The starting design is a 66-residue minibinder with two helices, and it has no reliably predicted position on its target, a bacterial redoxin domain-containing protein. All structures and all effects of sequence changes are inferred by computation, not measured.

Target sequence: MKERLAAGMQAPDFRFDSPWEQSLDFHKAIDGTGAVLYFLRYMGCPICQYKISEIMRDWDKLRASGKKVFIVLQSEPAIVKEHIGSEEISFAIICDPREEAFRLYGVAPGNILHYIAPSVIIKAVKAARKGFSHGKKEGKEMQRPAVFIIDGKKKITYAYYGKNIGDLPENEEILKRLKLK

Starting binder sequence: LHVDLDDPEVPADLIENISRHVRRLVRLLDSGKATAAKAAAIYRDFLRATAPILVRHDEKRRRRQQ

In silico complex, binder last:
């Protein structure tokens, strides 16, 4: 397992597939712009679907930073495409079913206590009230999330490793860290 | 107690257990009668139902490893 990354470190490069295009290069994709790079779990996870809906809600604010937004999922491209359908999305999706990017960034699964924590159940209730339900399991159920902010020269400026499957900073905290204006 | 977190059967049973108790919590909230005590009771029921799932799958894991 790769060690955790921190602010000041070089963001690892990797090749990835999106739902629509194959064999993309991450560093090439973020050159000059940088990124907000979210590691979630897999597309069938209702907590992941809820976080994606929050990113869509706040998209205008996120894009104002000039950074590209990437969401890494443990799902195959076809499964993600099925969930998206014909909807237009503004952020990028990285399909990483073999967990290669997860390993490179040190984003590891947790344990059962992290899975059944009250905060995880609260997030599951929020997702259910938004109409998200659990779909096909496509990755590690105990997979914890993470988020990285990366500058245009591929340096990590912020790293957060979730303590459980529902633990990511609220969008407001990410926007605060992105505030260049 | 040892549970193989990569075993696909463990996640399926846990997902079902979570879904059941999440629906109970949603119904409680929608009733307009939610209290911290009632929500805590549902969470305790969830934890109580979780334990046998973990024990059952730990036993299956040990048998597969023989």

In terms of predicted binding, threonine in place of the binder's Ser19 makes the first candidate inferior to the starting design. Neither docks convincingly, so contacts cannot explain the difference, and the start remains the working design, the one on which each new mutation is made.

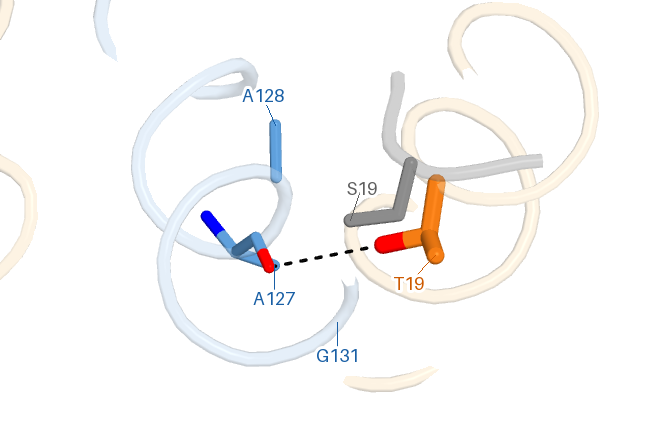
Threonine in place of Ser19 is shown near target Ala127, Ala128 and Gly131, with the old side chain gray, the new one orange and target residues blue. Only one of the repeated predictions is pictured each time, with dashes for its possible hydrogen bonds; a bond that most other predictions lack is treated as absent in the text.

For aspartate in place of His2, the predicted verdict on binding is unfavorable. The mutation adds negative charge to a loop near the binder's amino terminus, but placement stays uncertain and no target residue can be tied to the loss.

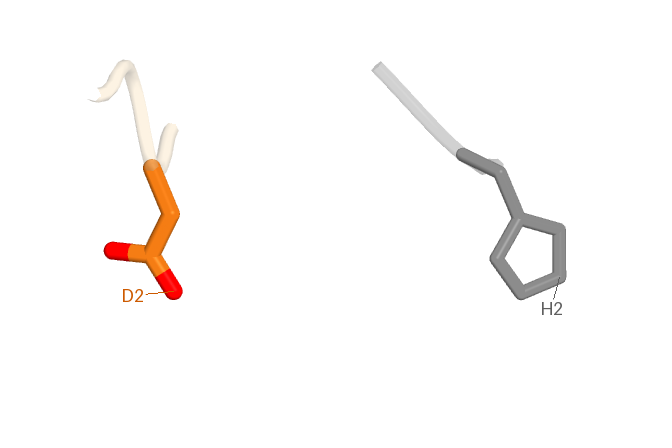
Aspartate in place of His2, with no target residue close enough to draw.

Carrying tyrosine in place of Asp30, the next candidate is expected to bind more weakly than the working design. The first helix trades a small acid for a bulky ring, again without a dependable interface to interpret.

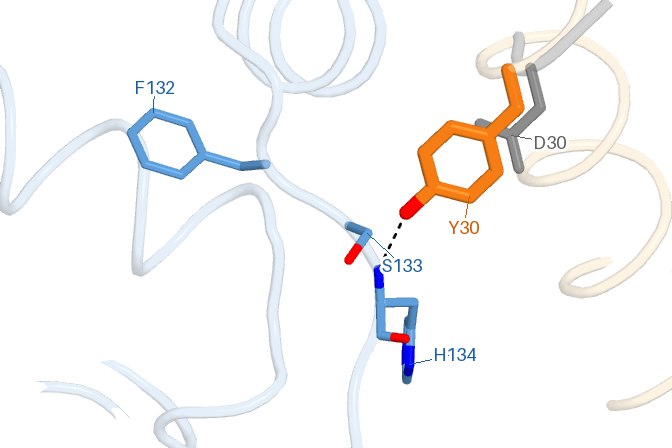
Tyrosine in place of Asp30, with target Phe132, Ser133 and His134.

With proline in place of Ile18, modelled binding is down. Proline lacks the amide hydrogen used in helical hydrogen bonding and may distort the first helix, although no trustworthy contacts are available to test this.

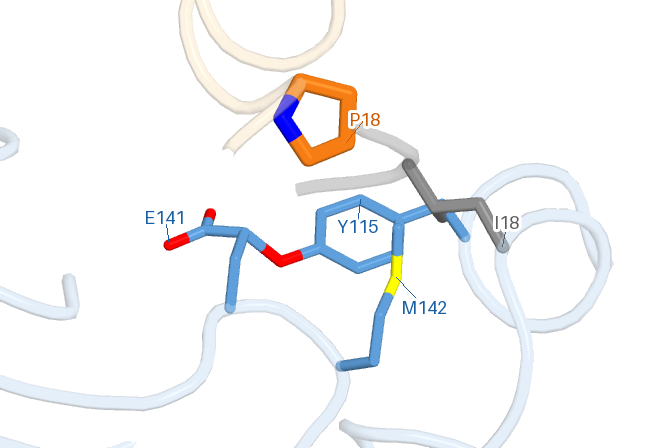
Proline in place of Ile18, with target Tyr115, Glu141 and Met142.

Alanine in place of Val22 counts as a loss for predicted binding. Alanine suits helices well, so reduced nonpolar surface is a likelier cause, but the docking remains unresolved. The starting sequence is still the working design.

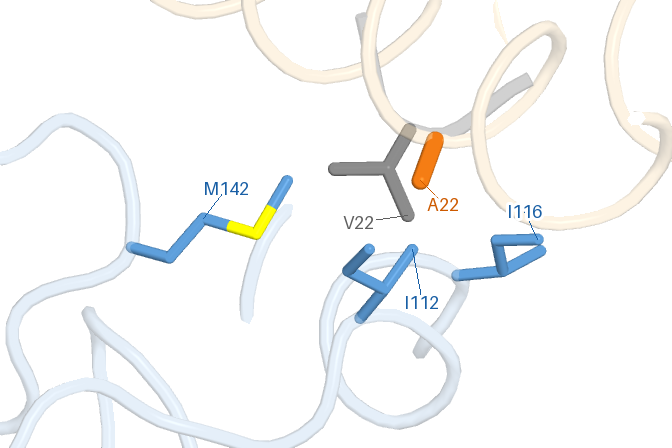
Alanine in place of Val22, with target Ile112, Ile116 and Met142.

In computed binding, methionine in place of Ile18 makes the candidate superior to the working design. The binder now takes a defined position, with Met18 resting against target Tyr115 and Ile121. Flexible and unbranched, methionine may reach this hydrophobic patch more easily than isoleucine while preserving the helix, as proline would not. This candidate becomes the working design.

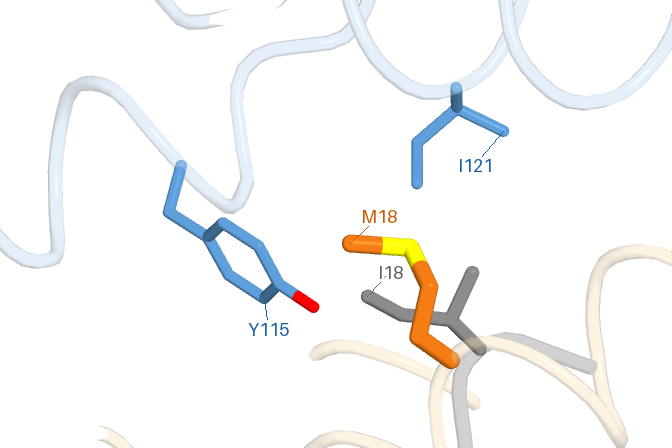
Methionine in place of Ile18, with target Tyr115 and Ile121.

For lysine in place of Asp30, the modelled verdict is strongly unfavorable. In the working design, Asp30 forms a salt bridge with target Arg129. Reversing the charge presumably turns attraction into repulsion, and the binder can no longer be placed reliably.

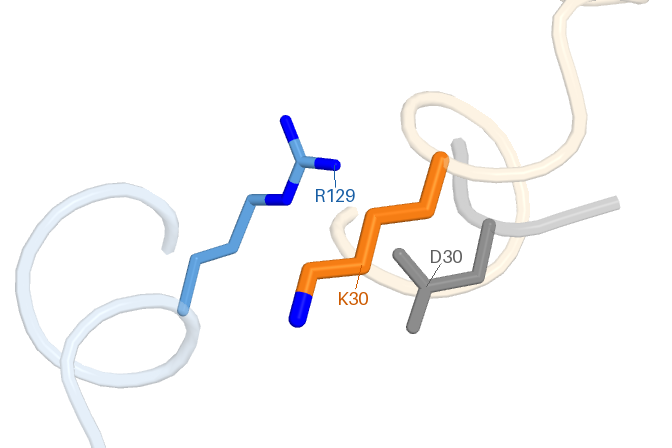
Lysine in place of Asp30, with target Arg129.

Carrying glutamate in place of Leu14, the candidate is predicted to be a far weaker binder. Leu14, in the first helix, lies against target Ile112 and Tyr115. A carboxylate is costly to bury on such a surface, which may be why the defined docking disappears.

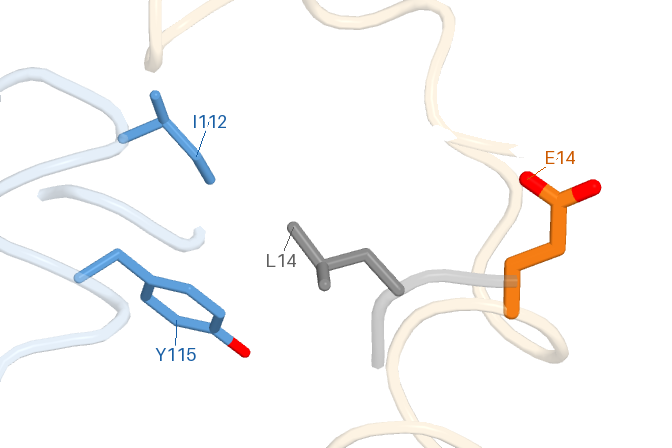
Glutamate in place of Leu14, with target Ile112 and Tyr115.

With arginine in place of Leu54, computed binding is sharply down. Leu54 reaches from the second helix to target Ile112, whereas the arginine candidate has no settled position. A long, charged side chain seems a poor substitute in this nonpolar contact.

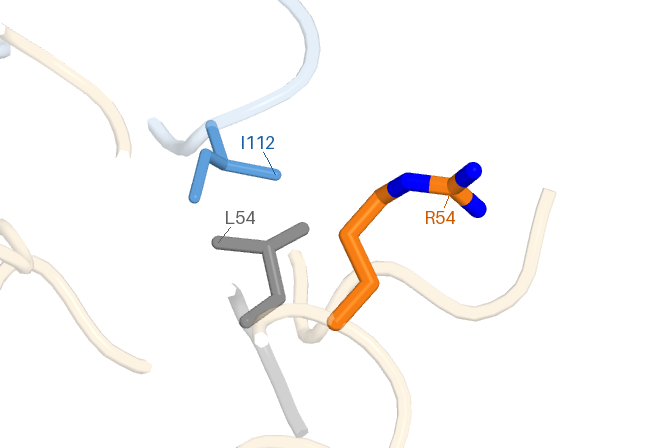
Arginine in place of Leu54, with target Ile112.

Arginine in place of Ser19 ranks as a large loss for predicted binding. Ser19 only grazes target His134, so that contact hardly explains why the whole arrangement becomes uncertain. Since threonine also fares worse here, albeit in the starting design, the position may have little room for anything larger than serine.

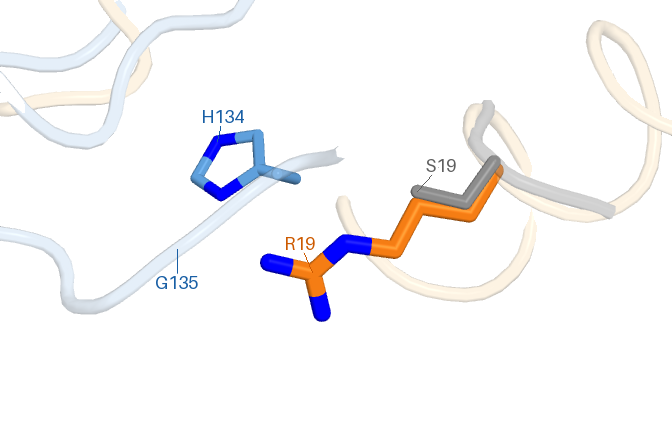
Arginine in place of Ser19, with target His134 and Gly135.

As far as modelled binding goes, aspartate in place of Leu14 leaves the candidate far inferior to the working design. The packing against target Ile112 and Tyr115 again gives way to an unresolved complex. Two acids of different lengths behave alike, suggesting that the trouble is charge replacing hydrophobic surface.

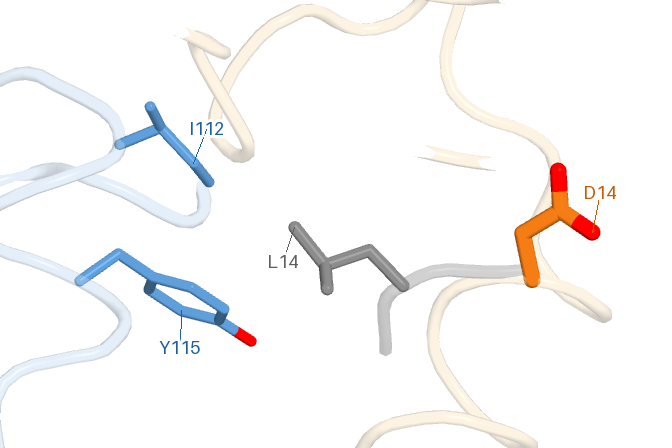
Aspartate in place of Leu14, with target Ile112 and Tyr115.

For glutamine in place of Leu25, the computed verdict is heavily unfavorable. Leu25 meets target Val125 from the first helix, and with glutamine no convincing interface emerges. Even an uncharged polar group appears ill suited to this contact.

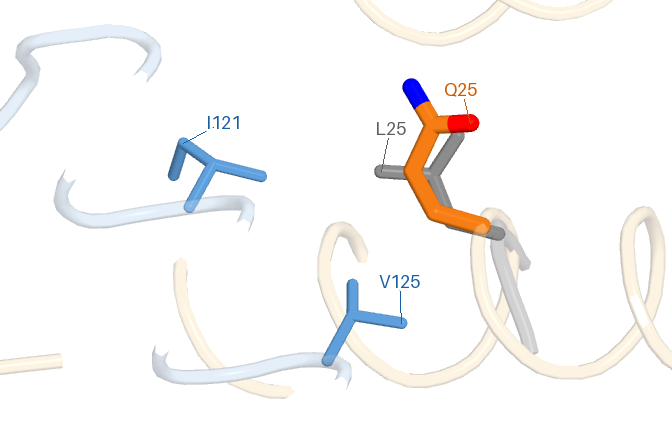
Glutamine in place of Leu25, with target Ile121 and Val125.

Bearing glutamine in place of Leu29, the candidate is expected to bind much more weakly. Leu29 leans on target Arg129, while the mutant lacks a credible placement. Arginine has a hydrocarbon stem beneath its charged tip, and leucine probably covers that stem better than glutamine can.

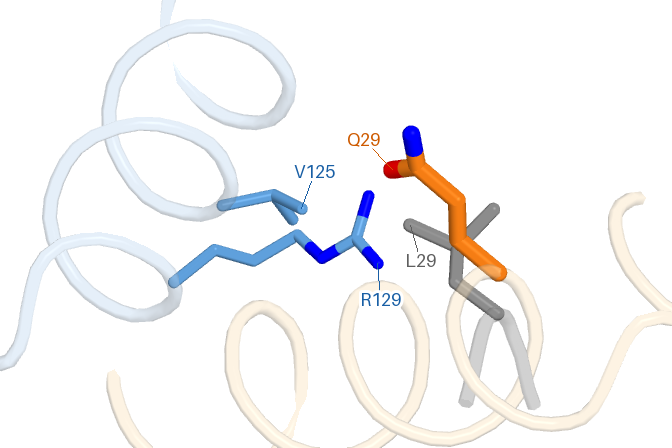
Glutamine in place of Leu29, with target Val125 and Arg129.

With glutamate in place of Leu54, predicted binding falls steeply. The leucine contact with target Ile112 is removed and the docking becomes indeterminate. Both signs of charge fare badly here, which points to a need for nonpolar character. The working design still carries Met18 as its only mutation.

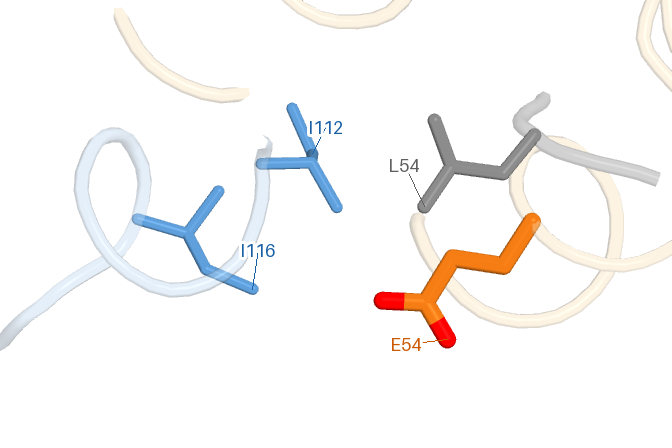
Glutamate in place of Leu54, with target Ile112 and Ile116.

Tyrosine in place of Phe46 counts as a large gain for modelled binding. Either ring, projecting from the second helix, sits against target Ile116 and Ile121, so local contacts do not explain the value of the added hydroxyl. The differences lie near the binder's amino terminus. Its Leu5 gives up a backbone hydrogen bond with target Ile112 and a contact with target Leu113, and meets target Met142 instead. Binder Pro8 leaves target Pro109, while binder Pro11 and Ile15 both gain target Lys137. This resettling may contribute to the improvement, and Tyr46 joins Met18 in the working design.

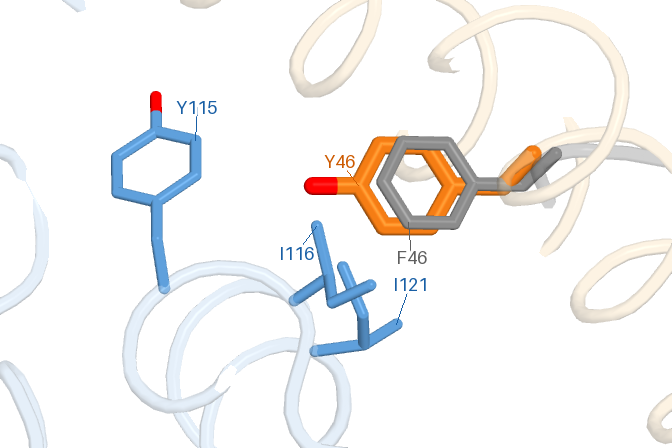
Tyrosine in place of Phe46, with target Tyr115, Ile116 and Ile121.

In terms of expected binding, isoleucine in place of Val26 makes the candidate inferior to the working design. Both side chains touch target Arg129, but binder Leu29, one helical turn away, loses its own contact with that arginine. The extra carbon may disturb a close fit shared among neighbors, and valine is retained.

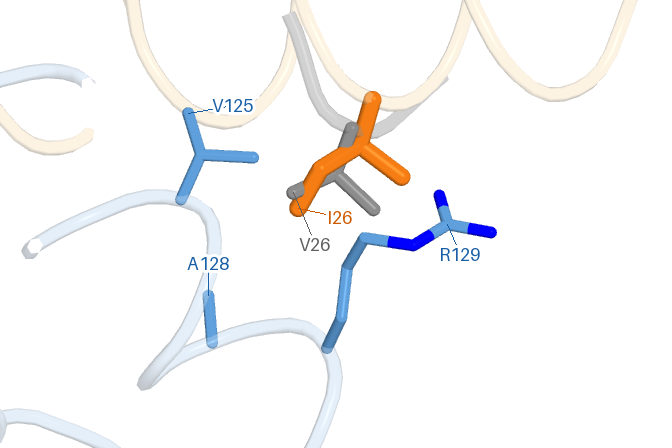
Isoleucine in place of Val26, with target Val125, Ala128 and Arg129.

For serine in place of Pro11, the predicted verdict is favorable. Early in the first helix, proline contacts target Lys137 and Glu141. Serine keeps only the lysine, but binder Asp6 now reaches target Lys140. Releasing proline's backbone constraint may let the binder's adjoining loop fit the target better, and the mutation is kept.

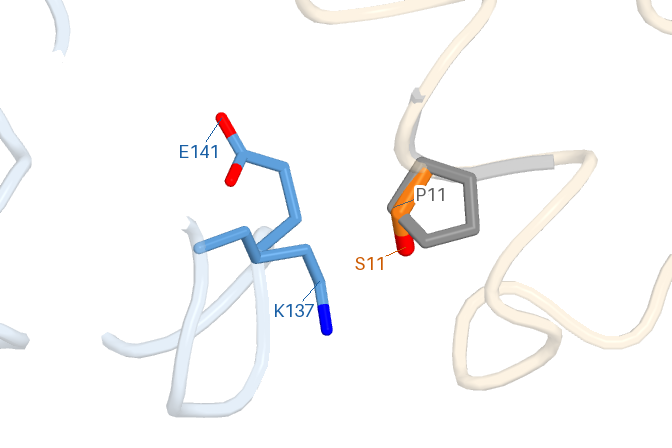
Serine in place of Pro11, with target Lys137 and Glu141.

The best design overall combines Ser11, Met18 and Tyr46. It has a confidently modelled interface and is predicted to bind far better than the start.

Its sequence: LHVDLDDPEVSADLIENMSRHVRRLVRLLDSGKATAAKAAAIYRDYLRATAPILVRHDEKRRRRQQ

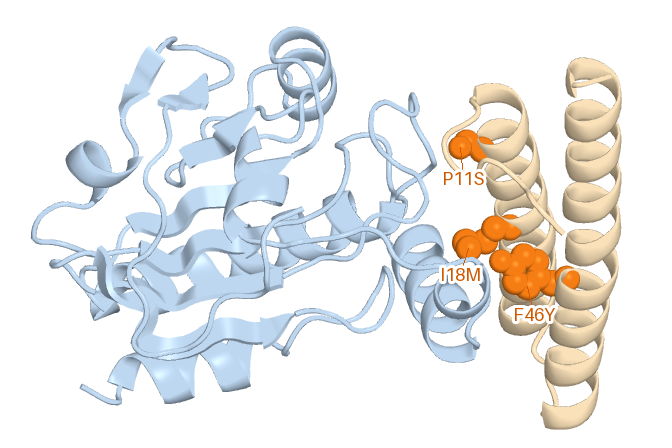
The whole final complex, with the target pale blue, the binder pale orange and the side chains that differ from the start as orange spheres.

The predictions favor a binder that lays a hydrophobic face along the target's helical surface from Ile112 to Arg129. On the binder's first helix, Leu14 covers target Ile112 and Tyr115, the flexible Met18 now meets target Tyr115 and Val120, and Val22 and Leu25 share target Ile121 and Val125. Target Arg129 appears to want both nonpolar cover and an opposite charge, supplied by binder Val26, Leu29 and Asp30.

On the second helix, tyrosine is preferred to phenylalanine at position 46, against target Ile116 and Ile121. Binder Tyr43 hydrogen bonds to the backbone of target Ile116 and binder Leu47 rests against the same residue, though neither position is tested by mutation. Binder Leu5, Asp6, Ser11 and Ile15 extend the interface onto the target's loop residues between His134 and Met142, with serine preferred to proline at position 11.

The predictions disfavor acids at binder position 14, either charge at 54 (although Leu54 is not among the final contacts), polar amides at 25 and 29, and loss of the acid at 30. They also weigh against larger side chains at 19 and 26 and, on less certain structural evidence, against aspartate at 2, proline at 18 and alanine at 22.